A leucine on one helix of Cgi121, a KEOPS complex subunit from Methanomicrobia, offered a nonpolar foothold in a site ringed by charged side chains. The starting design, a 64-residue minibinder, lay across it.

Target: MLDSEGKKQEKEHGINCRIVAGNLSISDVADFLSGLKAIAHKYAVTIQAMNAELIAGEEHIQSAVEKAIRALKREKGITSDLGLEILLYASGRRQIERALGMGVTEGKKNVAIVIVDERGEKELEVVAEEVKGKIGIEEVPIRELESDLSNSNKKGRIKEFFSITEDEVTAVGEEKLKMLVLERVALLDVLK

Starting binder: HETEEERDIRVLKESREMIRRLWKDEGIRDPKELAARIRKEFGGQLTSDVASQVLQLIERMPPQ

Predicted structure:
């Protein structure tokens, strides 16, 4: 069966994605994006860079990737571009222009770069090494994306960007901010 | 009386439309040339962050 064979391949490798998180200085955004696009083309993968100040942890990105792939496989995506669809789910926004608020900008930045192979066939660590070499990122352990949530400035940026109200925070507890973000991602197709 | 967020969203929406026209009608393919045309049109409304987001829109255009 197609579903069994496809799910077997995905299950054997999980969601075939690799996240590179860390610091870098982006002096020319056009060159940065061009470099990532060239690598994505070379390996026939999707590469999407995101502002890590708006990322609530590894699970946040993994959920967005999973949901974006599922939406495109079902021909129910908001766009036809997997990278942009990932941004839409990760931002909890259905409007492209609002989702771009999670994109990278010029300057010294904390970024999260997700590398996705929809077919589950590529060795993504090879791609990740080429990405790191090309952009010169100071990679940090992926768990720091979630531990950074204890930072009050990052919490404030996330609450503002995702329109998380103080009533919601009170209802679940401050330590559960990630859960509210994941809810926005999970409910994208229902929320307007 | 447009807020800053509303202005940024409008500029991005108008930029996406303009990129499509430059691509289709004028045949411009160079990302930096497309970005320069957008910057000329919007001037100071194209802040550094919005300009970076415009570049993401441009990088998603098809190669032909």
């Amino acid at each position: 069966m197609l579903d069994s064979e496809g799910k077997k391949q995905e299950k054997e490798h999980g969601i075939n994605c690799r996240i590179v998180a860390g610091n870098l200085s982006i002096s020319d955004v056009a060159d940065f994006l061009s470099g990532l696009k060239a690598i994505a083309h070379k390996y026939a993968v999707t590469i999407q860079a995101m502002n890590a100040e708006l990322i609530a942890g590894e699970e946040h990105i993994q959920s967005a990737v999973e949901k974006a792939i599922r939406a495109l496989k079902r021909e129910k995506g908001i766009t036809s571009d997997l990278g942009l669809e990932i941004l839409l789910y990760a931002s909890g926004r259905r409007q492209i222009e609002r989702a771009l608020g999670m994109g990278v900008t010029e300057g010294k930045k904390n970024v999260a770069i997700v590398i996705v192979d929809e077919r589950g066939e590529k060795e993504l660590e090879v791609v990740a090494e080429e990405v790191k070499g090309k952009i010169g990122i100071e990679e940090v352990p992926i768990r720091e994306l979630e531990s950074d949530l204890s930072n009050s400035n990052k919490k404030g940026r996330i609450k503002e960007f995702f329109s998380i109200t103080e009533d919601e925070v009170t209802a679940v507890g401050e330590e559960k901010l990630k859960m509210l973000v994941l809810e926005r991602v999970a409910l994208l197709d229902v929320l307007k | 009386h447009e807020t800053e967020e509303e202005r940024d969203i409008r500029v991005l929406k108008e930029s996406r439309e303009m990129i499509r026209r430059l691509w289709k009608d004028e045949g411009i393919r160079d990302p930096k040339e497309l970005a320069a045309r957008i910057r000329k049109e919007f001037g100071g409304q194209l802040t550094s962050d919005v300009a970076s987001q415009v570049l993401q829109l441009i990088e998603r255009m098809p190669p032909q």

All structures were computed, and every effect reported rests on a prediction of the interface rather than a measurement.

The binder's third helix covered that leucine, L100, while its first helix faced target E97 and R98. Each mutant was built on the baseline, the best design so far, and compared with it.

## Mutant 1: K13M and S48G

Within the binder, K13M and S48G left predicted affinity about the same. In the first helix, methionine lay against target E97 as lysine had, suggesting that the charge mattered little. Glycine, in the third, gave up serine's hydrogen bond to target E106. The starting design remained the baseline.

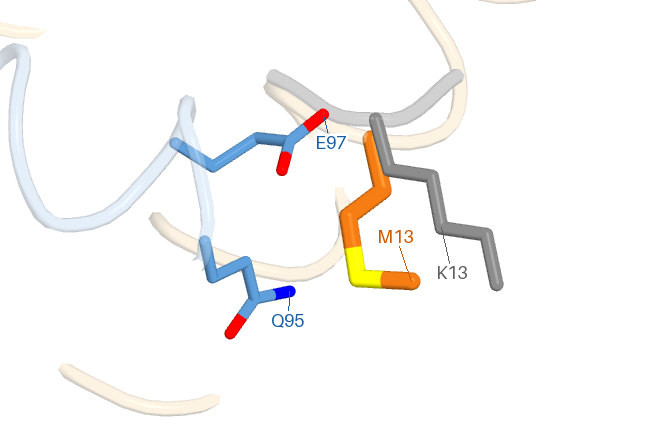
K13M near target Q95 and E97, with the old side chain gray, the new one orange and target residues blue. In every panel, a dashed line is a polar contact in that particular model; a bond that most other predictions lack is treated as absent in the text.

## Mutant 2: L12A and S48G

L12A with S48G was predicted to be unfavorable for binding, and no reliable pose emerged. Since S48G had been tolerated before, suspicion fell on the loss of the first-helix leucine, which reached target E97 as alanine probably could not.

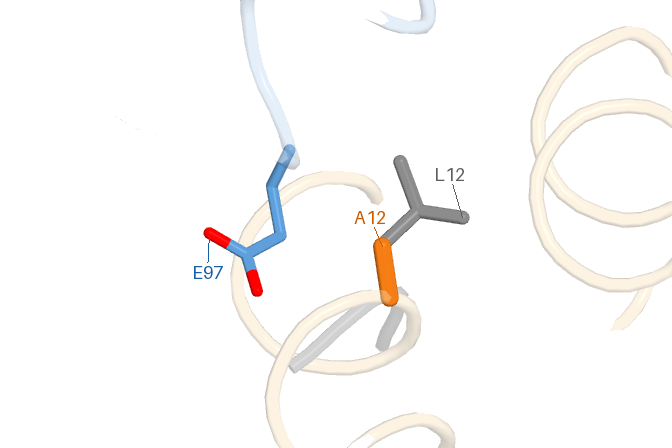
L12A beside target E97.

## Mutant 3: I9W and S52Y

The predicted effect of I9W and S52Y was much weaker binding. Binder I9 had rested on target R98, while S52 fitted against target V29 and T105 and hydrogen-bonded to the E106 backbone. Either aromatic ring may have been too bulky, but the mutant could not be placed reliably.

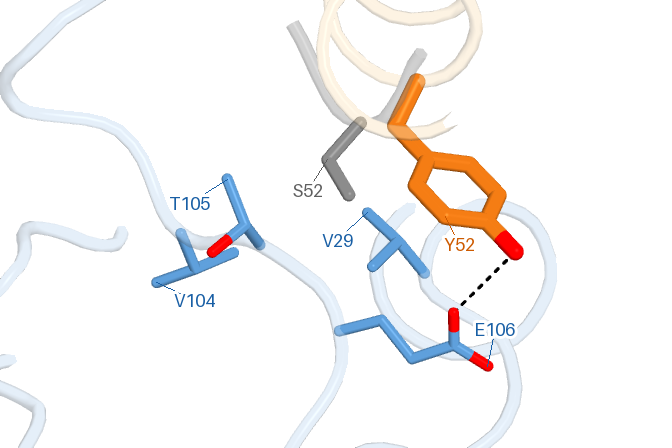
S52Y among target V29, V104, T105 and E106.

## Mutant 4: K13N and S52H

For K13N with S52H, predicted binding worsened sharply, leaving the pose uncertain. Asparagine shortened the side chain facing target E97, and histidine put another ring in serine's place. Crowding at binder position 52 would fit both this result and the last.

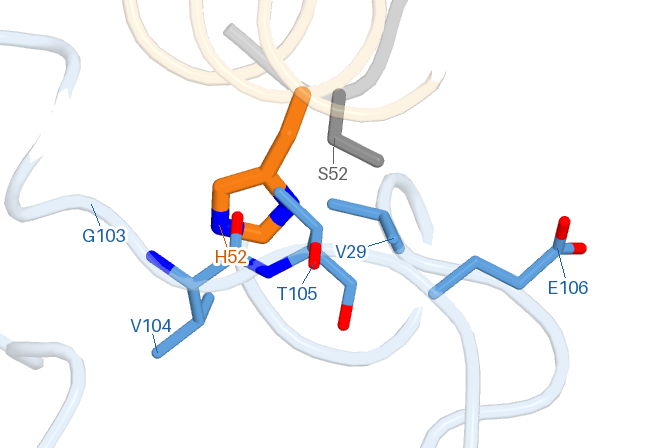
S52H, overlaid on the earlier pose, near target V29, T105 and E106.

## Mutant 5: E5Y and K32E

Relative to the baseline, E5Y with K32E was predicted to bind far worse. Binder E5 had formed a salt bridge with target R98, and K32, in the second helix, with target D28 and D31. No dependable pose was found, but glutamate would be expected to repel those aspartates.

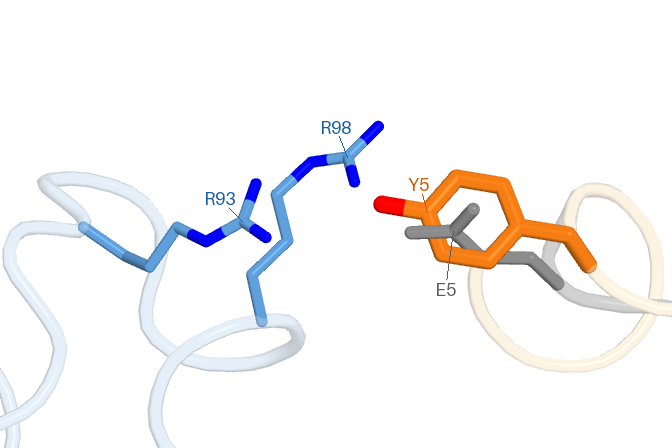
E5Y, overlaid on the earlier pose, near target R93 and R98.

## Mutant 6: L55Y and M61G

Given L55Y and M61G, the model expected greatly diminished binding and settled on no pose. Binder L55 had pressed against target V29 and A30, whereas M61, in a loop, only grazed target K37. An oversized tyrosine seemed the likelier cause.

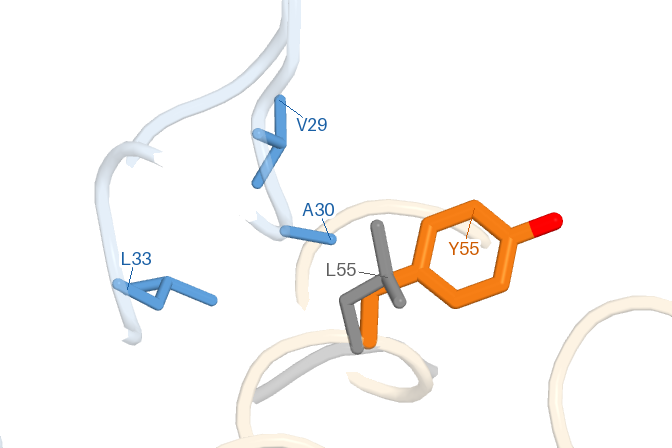
L55Y, overlaid on the earlier pose, near target V29, A30 and L33.

## Mutant 7: E5K and L57Y

E5K and L57Y greatly decreased predicted affinity, and the placement became doubtful. Lysine reversed the charge facing target R98, while tyrosine disturbed the nonpolar pairing of binder L57 with target L100. Their effects could not be separated.

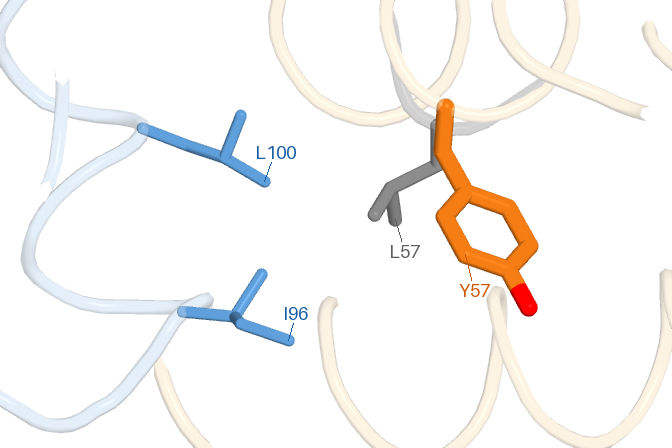
L57Y, overlaid on the earlier pose, near target I96 and L100.

## Mutant 8: E5R and L55V

E5R with L55V was neutral for predicted binding. Arginine traded the salt bridge with target R98 for one with target E160, so the original pairing appeared dispensable. Valine kept contact with target A30 but not V29. The baseline was unchanged.

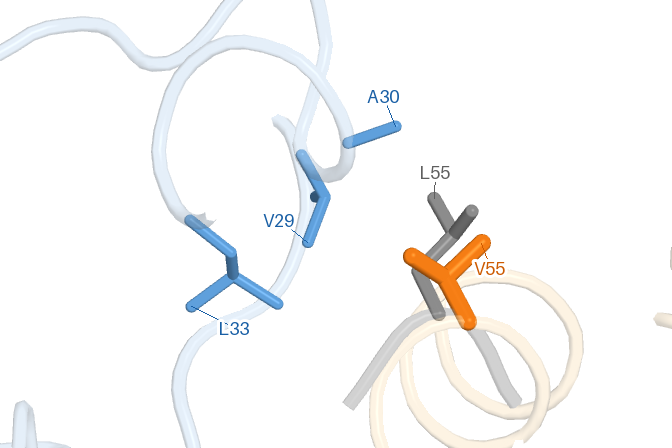
L55V beside target V29, A30 and L33.

## Mutant 9: A35Q and L55A

The computed effect of A35Q and L55A was stronger binding, and this mutant became the baseline. Binder position 35, in the second helix, made no lasting target contact before or after. Alanine still met target V29 and A30, and binder Q56 reached target G103, although hydrogen bonds to target T105 and E106 disappeared. A smaller residue at 55 may have let the helix settle closer, but neither substitution was tested alone.

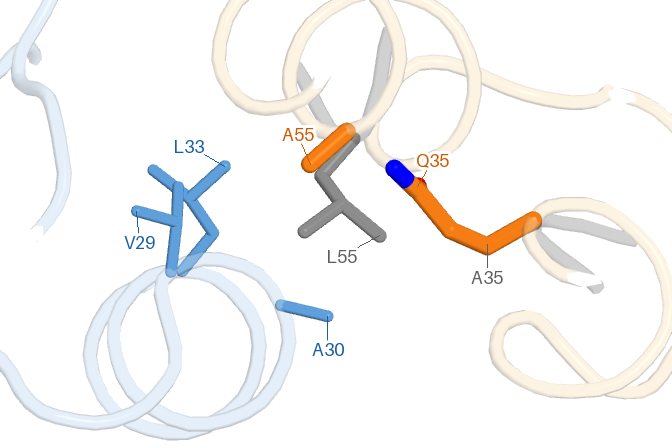
L55A and A35Q, with target V29, A30 and L33.

## Mutant 10: L12Y and R60M

With L12Y and R60M, predicted binding fell steeply and no pose was trustworthy. Tyrosine enlarged the residue against target E97. Methionine could not reproduce the third-helix arginine's hydrogen bond to target Q48 or its salt bridge with D81. Which substitution mattered was unresolved.

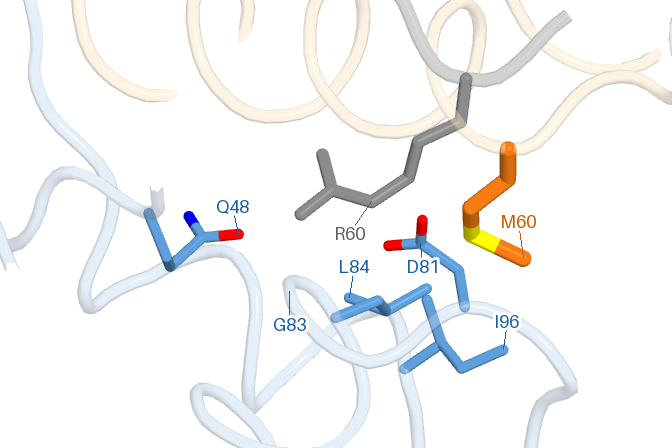
R60M near target Q48, D81, L84 and I96.

## Mutant 11: E5L and R16L

Compared with the baseline, E5L with R16L was expected to bind far worse, and it had no clear pose. The leucines removed the first helix's salt bridges to target R98 and E97, presumably leaving those charges poorly compensated.

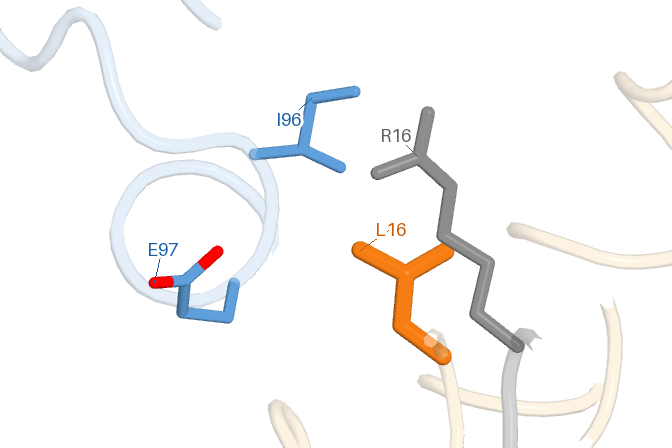
R16L beside target I96 and E97.

## Mutant 12: K32V and R60T

Given K32V and R60T, the model expected much poorer binding and could not dock the binder convincingly. Valine removed the charge paired with target D28 and D31, and threonine the charge paired with target D81. Either might have been responsible.

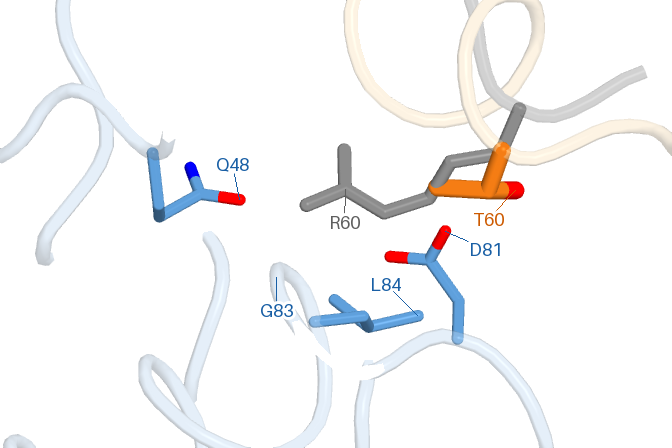
R60T near target Q48, D81, G83 and L84.

## Mutant 13: K13R and K32Y

K13R and K32Y markedly lowered predicted affinity, again with an uncertain pose. Arginine preserved the charge near target E97, so tyrosine's inability to form salt bridges with target D28 and D31 was the more plausible cause.

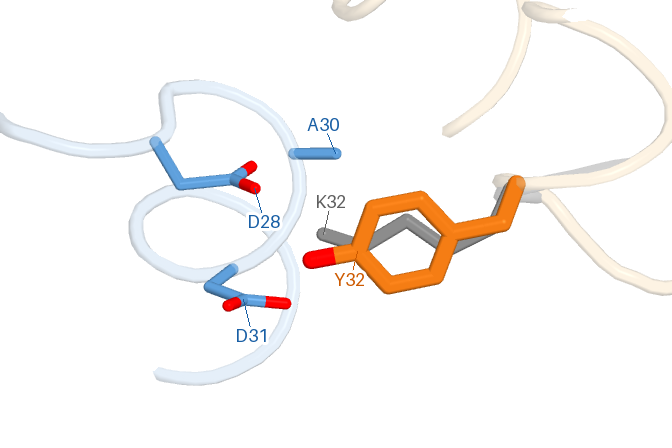
K32Y, overlaid on the earlier pose, near target D28, A30 and D31.

## Mutant 14: I9V and K32Q

I9V with K32Q was computed to be highly unfavorable and gave no firm pose. Valine trimmed the side chain against target E97 and R98, and glutamine was polar but uncharged. Every replacement of binder K32 had fared badly, suggesting a role for its charge, though each had a companion substitution.

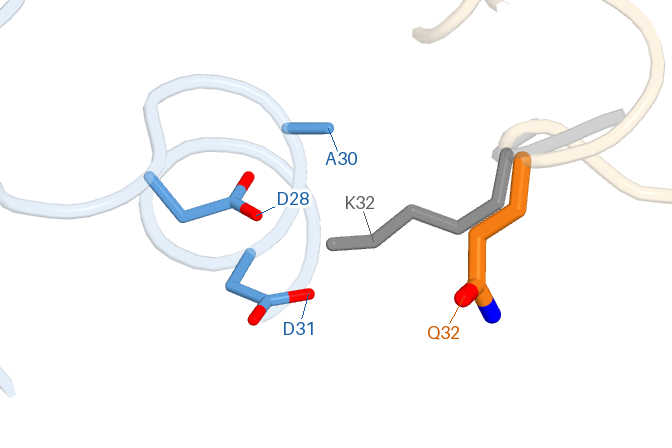
K32Q, overlaid on the earlier pose, near target D28, A30 and D31.

## Mutant 15: S48K and E59F

The predicted effect of S48K and E59F was much stronger binding, making this the new baseline. Binder S48 had only brushed target E106, whereas lysine lay along it and formed a salt bridge. Binder E59 had touched target L33 and K37; phenylalanine spread over target A30, L33 and S34 and kept the backbone hydrogen bond to K37. Charge pairing and nonpolar burial, toward opposite ends of the third helix, could both have contributed.

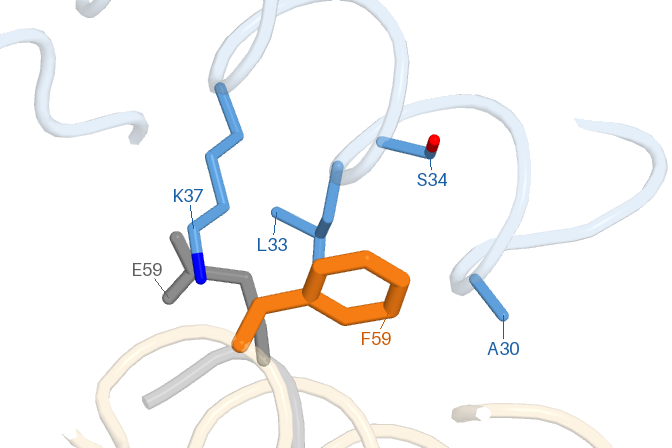
E59F against target A30, L33, S34 and K37.

## Mutant 16: R60S

With R60S alone, predicted binding improved, and the substitution was carried forward. Serine still touched target D81 and L84 but surrendered the salt bridge with D81 and hydrogen bonds to target Q48 and the I47 backbone. Binder Q56 now hydrogen-bonded to target Q48 and reached L87, perhaps using space the arginine had vacated. The losses in mutants 10 and 12 may therefore have reflected their companion substitutions, or a poorer fit of methionine and threonine.

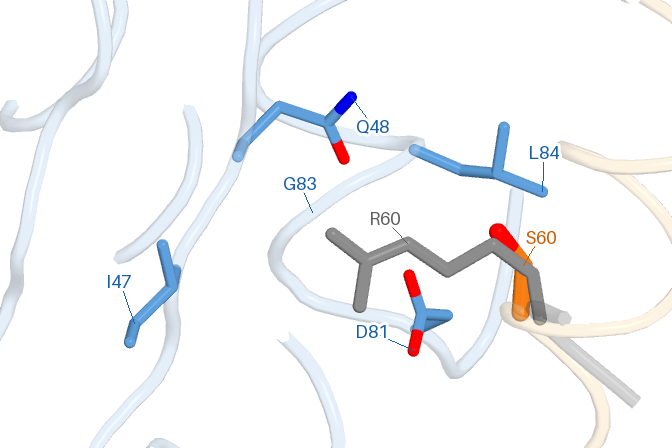
R60S near target I47, Q48, D81 and L84.

## Mutant 17: Q53K

Relative to the baseline, Q53K was predicted to bind about the same. Lysine lay on target L100 as glutamine had, plausibly through the methylene groups they share. Contacts of binder L12 with target L100 and binder D49 with target T105 lapsed, and the substitution was not kept.

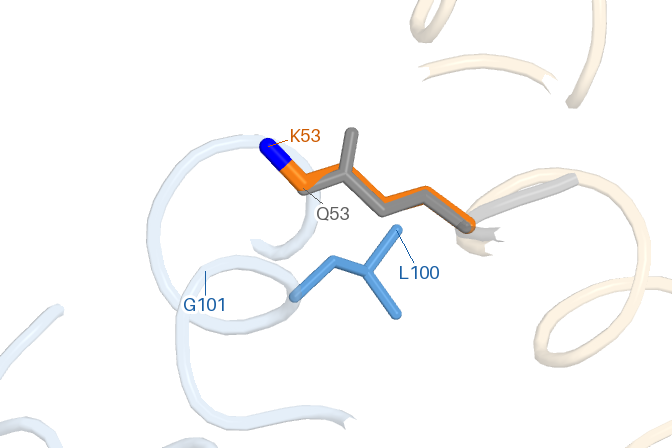
Q53K beside target L100 and G101.

## What the predictions favored

The best design was mutant 16, carrying A35Q, S48K, L55A, E59F and R60S. Its interface was modelled with confidence, and its predicted binding far exceeded that of the start.

Final binder: HETEEERDIRVLKESREMIRRLWKDEGIRDPKELQARIRKEFGGQLTKDVASQVAQLIFSMPPQ

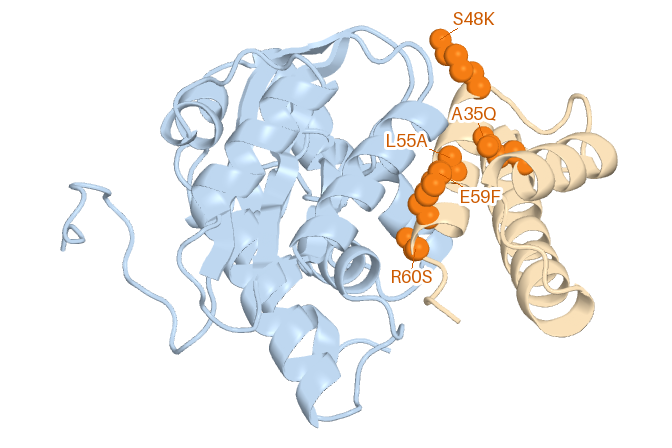
The final complex, with the target pale blue, the binder pale orange and side chains that differ from the start as orange spheres.

The predictions favored a binder whose third helix combined small residues at 52, 55 and 60 with an aromatic ring at 59, against target A30 and L33. Binder L57, Q53 and Q56 covered target L100, with Q56 also hydrogen-bonding to target Q48. On the charged rim, the preferred arrangement paired binder K48 with target E106, and binder R16 with target E97, supported by aliphatic I9 and L12. Binder positions 5, 13 and 53 tolerated some change.

The predictions argued against rings at binder positions 12, 52, 55 and 57, shortening L12, and stripping the first helix of its salt bridges. They also favored keeping binder K32, although it was not among the final contacts. These cautions all came from paired substitutions and were correspondingly less certain.